User: The target is a DUF5615 domain-containing protein.

Target sequence: MKVRFLLDENLSPRLKLAILRLNPHLDVLRVGESEAPALGTLDPDILIYLQSSQRILLTDNRKSMPQHLEAHWACGGFIWGLFWLRPKASLRELAENIILIWETTEAEEWKDQLIWIPLQ

Starting minibinder: LNLQAEIRQLEADSRRIKRALRRIGGRGARELEREIDEDRREFYAEVRSGIDDPEDQAQIALLLISLHRLKFKEIIESQ

Predicted complex (target, then binder):
Amino acid sequence: MKVRFLLDENLSPRLKLAILRLNPHLDVLRVGESEAPALGTLDPDILIYLQSSQRILLTDNRKSMPQHLEAHWACGGFIWGLFWLRPKASLRELAENIILIWETTEAEEWKDQLIWIPLQ
Amino acid sequence: LNLQAEIRQLEADSRRIKRALRRIGGRGARELEREIDEDRREFYAEVRSGIDDPEDQAQIALLLISLHRLKFKEIIESQ
């Protein structure tokens, strides 16, 4: 399957725009959009959505997400991957890396993977 | 949570799991061994960056311990 993405509500909306400028065929949603979780959706419900929608989460949430992900796994859940954004990366670097991942990998490769992007 | 304590636990747990994976062998075991090493390398790079506070870093270490144990259990159950 091609990789699909969900952007956390705290990420710049310009990141979605930067990705789609490089390739408009990527399936990218942002929290708050009509086919995505509503703004303010709690982390446990985000994780349920990610599993059912087959989406990789892009986030900078290192505070609460680890605890909720641990609980998600404890209940027999899984995710299609979680990408933490490196704080010094530009939108262009992030978007270019996302395009590369979309081009060179498939969704199944990211199951229960936690990585920092851009890849080094 | 204490970052140094969780780092010690992560290292001890990784050594135990990797030793068992080397005895099991096979592609899945080798892949998990590589994942454990990569996860630790990336984690320590982020710790050295100093951007996150130690409590958050300790929580991530605990998460990695849990994830590696889960994946190891899946390897064992597939034997």
């Amino acid at each position: 399957m091609k990789v699909r993405f969900l952007l956390d509500e705290n990420l710049s909306p310009r990141l979605k725009l930067a990705i789609l400028r490089l390739n408009p065929h990527l399936d990218v949603l942002r929290v708050g959009e009509s086919e995505a979780p509503a703004l303010g959706t709690l982390d446990p419900d985000i994780l349920i959505y990610l599993q059912s929608s087959q989406r990789i989460l892009l986030t900078d949430n290192r505070k609460s997400m680890p605890q909720h992900l641990e609980a998600h796994w404890a209940c027999g859940g899984f995710i299609w991957g979680l990408f933490w954004l490196r704080p010094k990366a530009s939108l262009r670097e992030l978007a270019e890396n996302i395009i590369l991942i979309w081009e060179t990998t498939e969704a199944e490769e990211w199951k229960d993977q936690l990585i920092w992007i851009p890849l080094q | 949570l204490n970052l140094q304590a969780e780092i010690r636990q992560l290292e001890a747990d990784s050594r135990r799991i990797k030793r068992a994976l080397r005895r099991i062998g096979g592609r899945g075991a080798r892949e998990l061994e590589r994942e454990i090493d990569e996860d630790r390398r990336e984690f320590y790079a982020e710790v050295r960056s100093g951007i996150d506070d130690p409590e958050d870093q300790a929580q991530i270490a605990l998460l990695l311990i849990s994830l590696h144990r889960l994946k190891f259990k899946e390897i064992i159950e597939s034997q």

Expert: None of these binders has been made or tested; every structure and binding effect is a prediction.

User: If L63F is made in the binder, would you call the result stronger or weaker?

Expert: Far weaker, by prediction. L63, on the binder's third helix, nestles among target P66, L69, E70, W73 and L114. With phenylalanine there, no reliable bound arrangement emerges. Both side chains are hydrophobic, so the ring's size or shape is the likely problem.

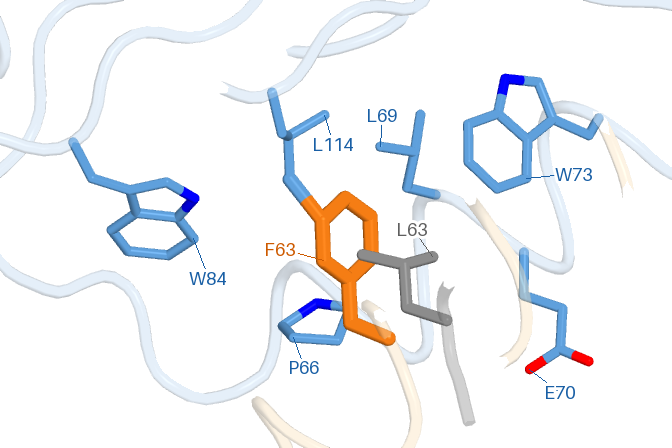
Binder change L63F, with the old side chain gray, the new one orange, and target residues including P66, L69, W73 and L114 blue. Here and below, any dashes link polar atoms that lie close in one sampled model; a bond that most other predictions lack is treated as absent in the text.

User: Any binding penalty from L67R?

Expert: None; it's a predicted bonus, and this mutant becomes the incumbent, the design that further changes build on. Like leucine, the third-helix arginine lies against target W73 and L114, but it adds a hydrogen bond to the target's D112 backbone, which may explain the gain. Binder K71 loses its own bond to that backbone, while binder E46 gains a salt bridge to target R62 and binder S66 meets target W73.

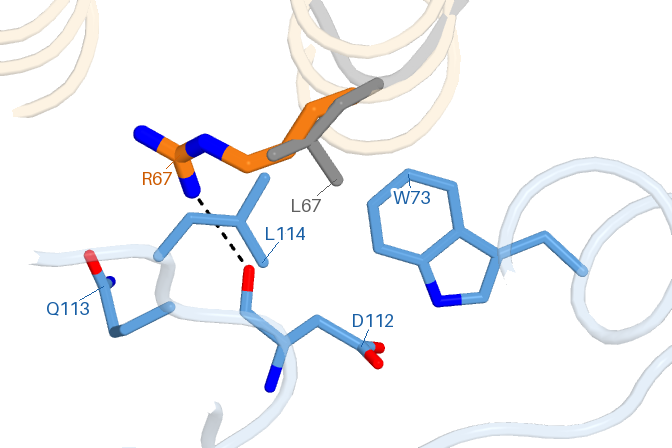
L67R beside target W73, D112, Q113 and L114.

User: Would ordering E46L with S66T and L70A give me a better binder than I have now?

Expert: No, a far worse one is expected, with no dependable pose. In the incumbent, second-helix E46 pairs with target R62 and R86 and touches W116. On the third helix, S66 and L70 both contact target W73. Losing the salt bridges or some cover on that ring could hurt, but the effects can't be separated.

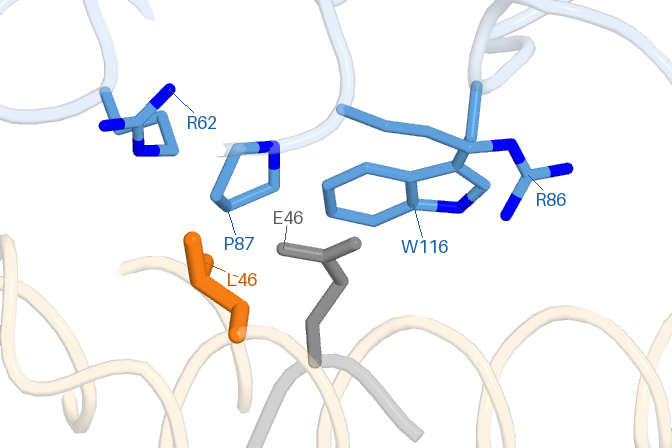
E46L with target R62, R86, P87 and W116.

User: Is binding gained or reduced with E74R?

Expert: Reduced, in the model. Third-helix E74 sits near a like charge, target D112. Arginine turns that into a salt bridge but comes close to the positive target K111. Elsewhere, binder R67 gains a hydrogen bond to target Q113, and binder E46 loses its bridge to target R86. The costs may outweigh the gains here.

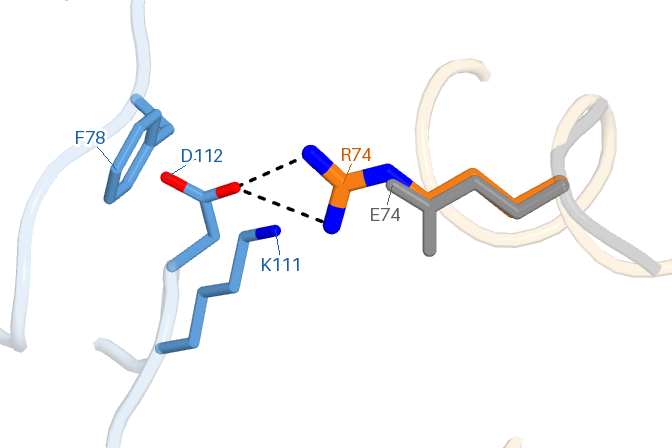
E74R near target F78, K111 and D112.

User: Does combining E42I, I51N and L70F favour binding or disfavour it?

Expert: It strongly disfavours predicted binding, leaving no convincing complex. The incumbent's second-helix E42 bridges to target R86 and rests on W116, its loop residue I51 touches target P87, and its L70 meets target W73. Removing a charge, making a hydrophobic contact polar or adding bulk could each be responsible.

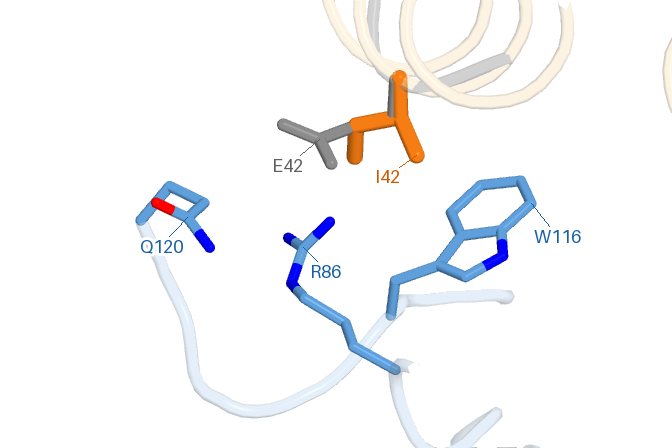
E42I, overlaid on the earlier design's pose, with target R86, W116 and Q120.

User: Where does the mutant with F43V and I60V land relative to the incumbent?

Expert: Far below it, with no pose the prediction trusts. Third-helix I60 presses against target R62 and W116, whereas second-helix F43 only grazes W116. Shrinking both may loosen the interface or the packing between the binder's own helices.

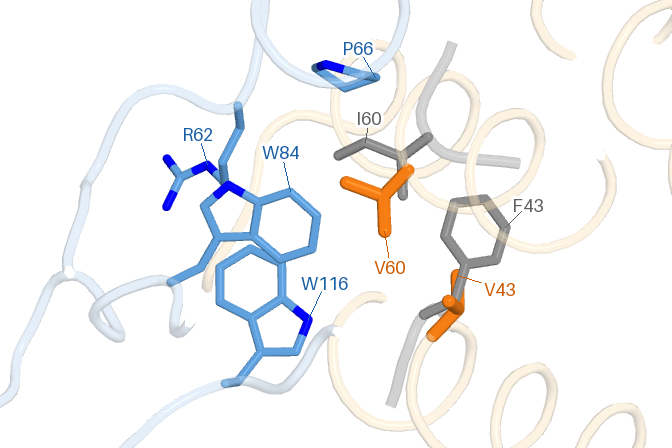
I60V and F43V with target R62, P66, W84 and W116.

User: Would E42V alone make a stronger or weaker binder?

Expert: A much weaker one is predicted, and its placement becomes uncertain. Valine cannot replace glutamate's salt bridge to target R86, may not reach target W116, and suits a helix less well. This single change suggests that binder E42 is an anchor.

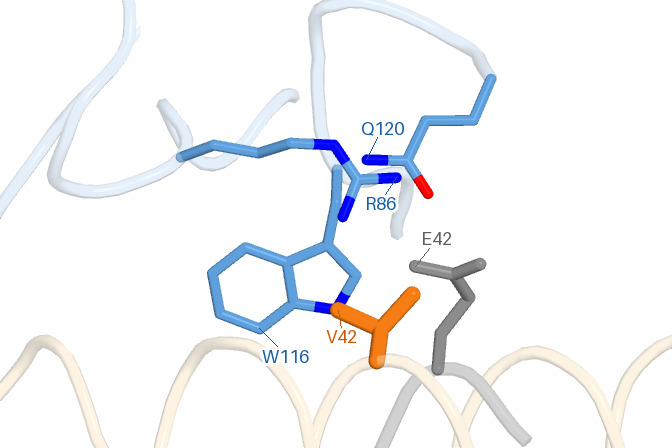
E42V beside target R86, W116 and Q120.

User: Any binding penalty from Q59R with L70G?

Expert: Yes, a large computed penalty, with no well-defined complex. Both sit on the third helix, where Q59 only brushes target P66, Q67 and E70, and L70 covers target W73. Glycine removes that cover and tends to destabilize helices, though the arginine may share the blame.

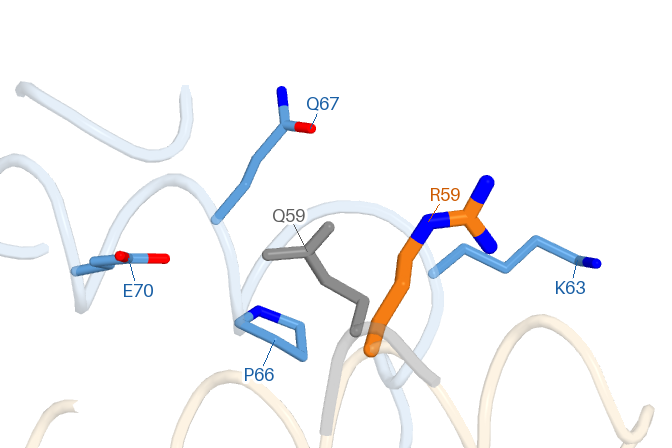
Q59R near target K63, P66, Q67 and E70.

User: Would ordering I60M, L63K and R67L together give me a better binder?

Expert: No, the prediction is a far worse binder with no settled pose. These third-helix changes reshape the contact with target R62 and W116, put a charge into the largely hydrophobic site by target L69 and L114, and remove the group bonding to target D112's backbone. Burying lysine is a plausible cause, but it isn't isolated.

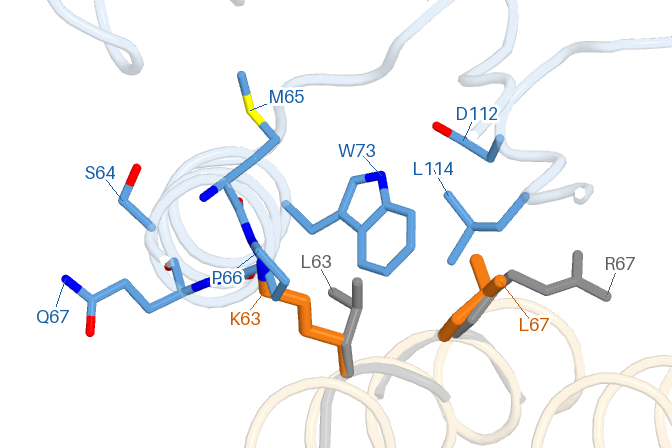
L63K and R67L, overlaid on the earlier design's pose, with target P66, W73, D112 and L114.

User: Is binding gained or reduced with E46Y and R67Q?

Expert: Gained, by a wide predicted margin, and both changes enter the incumbent. Y46 gives up glutamate's salt bridges and lies against target R62 and W116; an aromatic ring generally suits the flat faces of arginine and tryptophan. Binder Q67 keeps arginine's contacts with target W73 and L114 and its bond to the D112 backbone, so those need no positive charge. Binder I51 also reaches target R62, and binder Q59 touches target P66 and hydrogen-bonds to E70. Neither change can take sole credit.

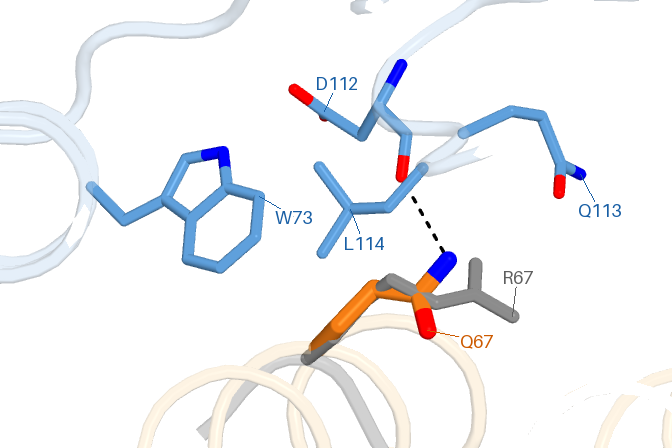
R67Q with target W73, D112, Q113 and L114.

User: Do E38R, K71N and E74R together favour binding or disfavour it?

Expert: They greatly favour it in the model, and all three are carried forward. Second-helix E38 has no consistent partner, whereas R38 hydrogen-bonds to target Q113 and lies along I115. On the third helix, N71 drops lysine's bond to the target K111 backbone and only skims D112 and Q113. R74 again pairs with target D112 near K111. Binder Q59 loses its hydrogen bond to target E70, and binder L62 its packing there. Since E74R alone hurts in the earlier design, the gain probably comes from its companions or the new context.

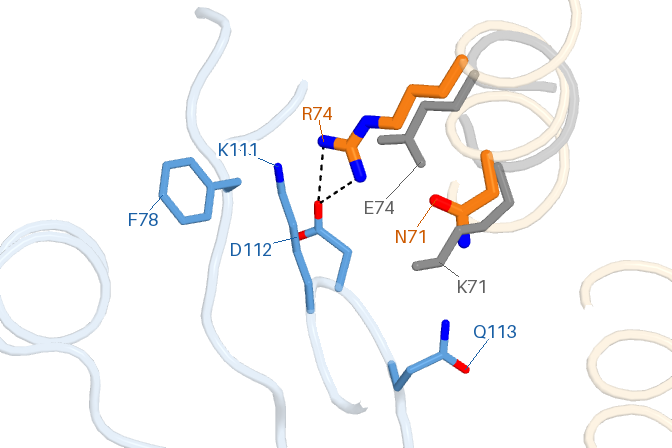
E74R and K71N with target F78, K111, D112 and Q113.

User: Where does R38Y land relative to the incumbent?

Expert: Below it, as computed. Tyrosine keeps the contact with target I115 but exchanges the hydrogen bond to Q113 for one to the W116 backbone, while binder Q59 regains its bond to target E70. These contacts don't clearly explain the decline.

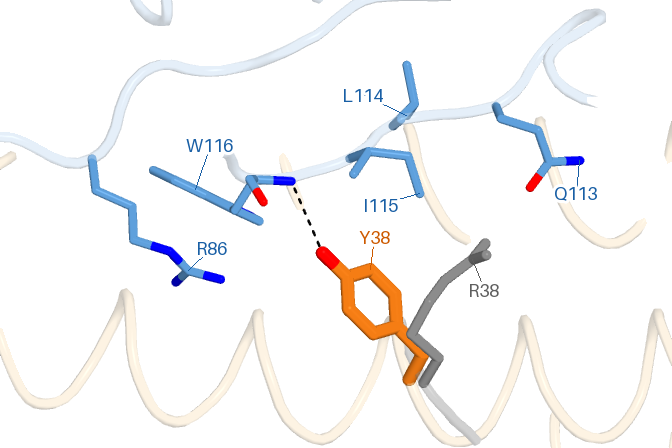
R38Y beside target Q113, I115 and W116.

User: With Y46E, L62K and L63H, would you call the binder stronger or weaker?

Expert: Far weaker, by prediction, with no credible pose. Y46E removes the ring from target R62 and W116, and L63H puts a polar ring where leucine fits among target P66, L69 and L114. Third-helix L62 hardly reaches target E70, so the other two changes are likelier causes.

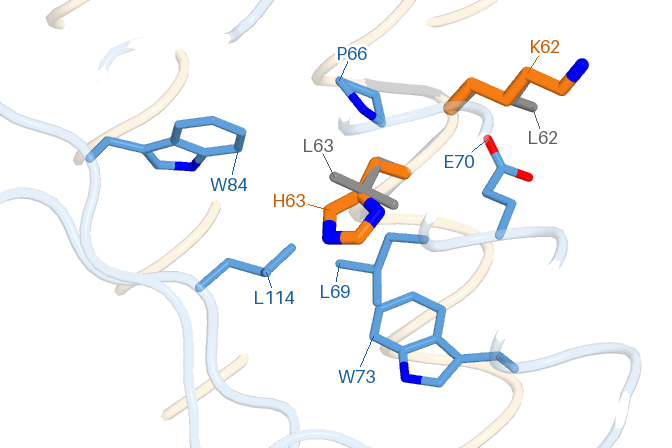
L63H and L62K, overlaid on the earlier design's pose, with target P66, L69, E70 and W73.

User: Any binding penalty from E42V with Q59L?

Expert: Yes, a heavy predicted penalty, and the binder can't be placed reliably. Its Q59 is peripheral, just grazing target P66, Q67 and E70. E42V removes the partner of target R86 and is very damaging alone in the earlier design, so it may be enough to explain this result.

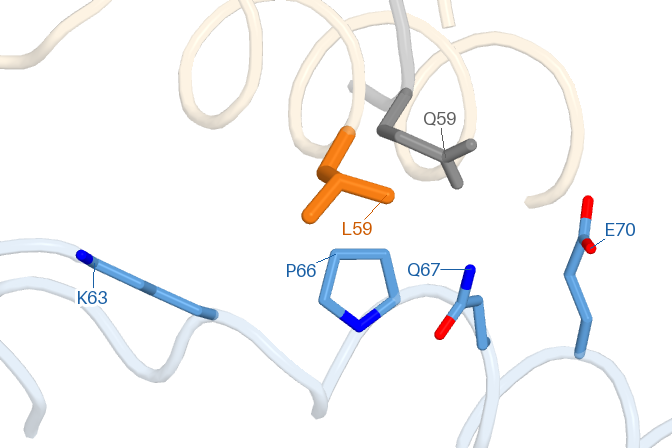
Q59L near target K63, P66, Q67 and E70.

User: Would ordering R38Y, D52Q and D56Q together get me a better binder?

Expert: No, expect a far worse one, without a clear bound structure. The incumbent's loop residue D52 forms a salt bridge with target R62, and its third-helix D56 forms one with target K63. Neutral glutamines can't preserve these pairs, which probably adds to the cost R38Y carries alone.

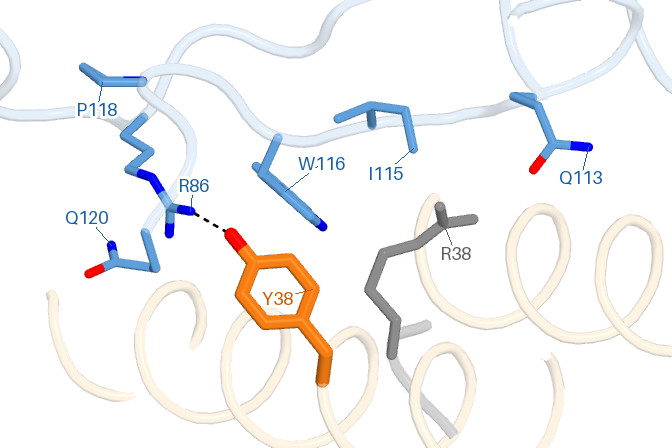
R38Y with target R86, Q113, I115 and W116.

User: Is binding gained or reduced with E42R and Q67E?

Expert: Sharply reduced in the prediction, which finds no trustworthy pose. E42R puts a positive charge where the binder pairs with target R86. Q67E removes the hydrogen-bond donor for target D112's backbone and brings a negative charge near that acidic residue. Either mismatch could be responsible.

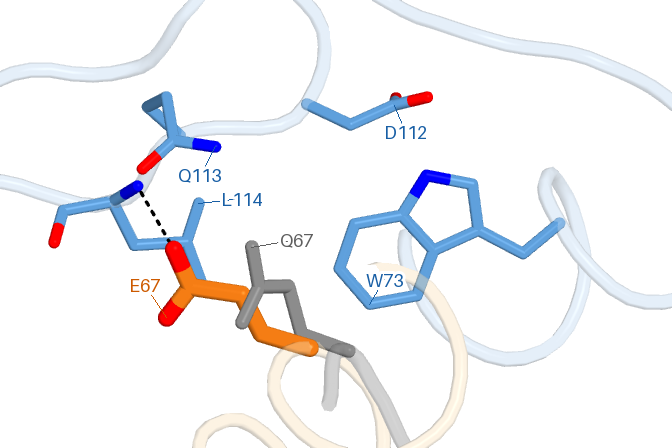
Q67E beside target W73, D112, Q113 and L114.

User: Does E35Q favour binding or disfavour it?

Expert: Neither, it seems from the prediction, so the incumbent stays. Second-helix E35 hydrogen-bonds to target Q113, which glutamine only brushes. Meanwhile, binder L62 settles against target E70 and binder Q67 against target D112. The lost bond may matter little or be offset by these contacts.

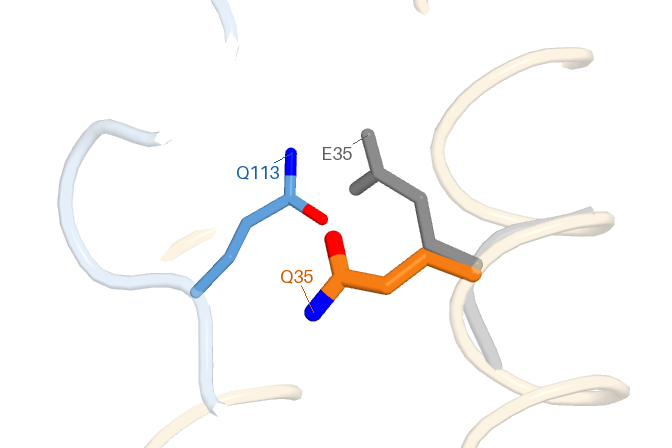
E35Q beside target Q113.

User: Which design is best overall?

Expert: The incumbent, which differs from the start by E38R, E46Y, L67Q, K71N and E74R. It is predicted to bind far better than the start, with a confidently modelled interface.

Final sequence: LNLQAEIRQLEADSRRIKRALRRIGGRGARELEREIDRDRREFYAYVRSGIDDPEDQAQIALLLISQHRLNFKRIIESQ

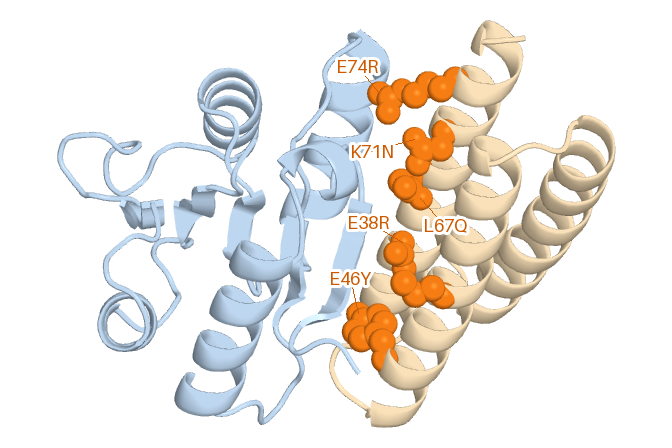
The whole final complex, with the target pale blue, the binder pale orange and side chains that differ from the start as orange spheres.

User: What does this target want from a binder?

Expert: The predictions favour an aliphatic centre on the binder's third helix: L63 among target P66, L69, W73 and L114, flanked by I60 against target R62, P66 and W84, and L70 against target W73. At binder position 67, they favour a side chain that both packs and donates a hydrogen bond to target D112's backbone, as glutamine and arginine do.

Around that centre, they favour acids facing the target's basic residues: binder E42, D52 and D56 opposite target R86, R62 and K63, respectively. The best design also has aromatic Y46 against target R62 and W116, and long, polar R38 reaching target Q113 and I115, though both arrive alongside other changes. Binder position 35 tolerates glutamine.

The clearest things to avoid in the binder are phenylalanine at 63 and valine at 42, followed by tyrosine at 38. Combined changes also caution against polar residues at 63, shrinking 60 or 70, and neutralizing 52 and 56. A new salt bridge is not enough by itself: binder R74 pairs with target D112, yet is favoured only as part of a combination.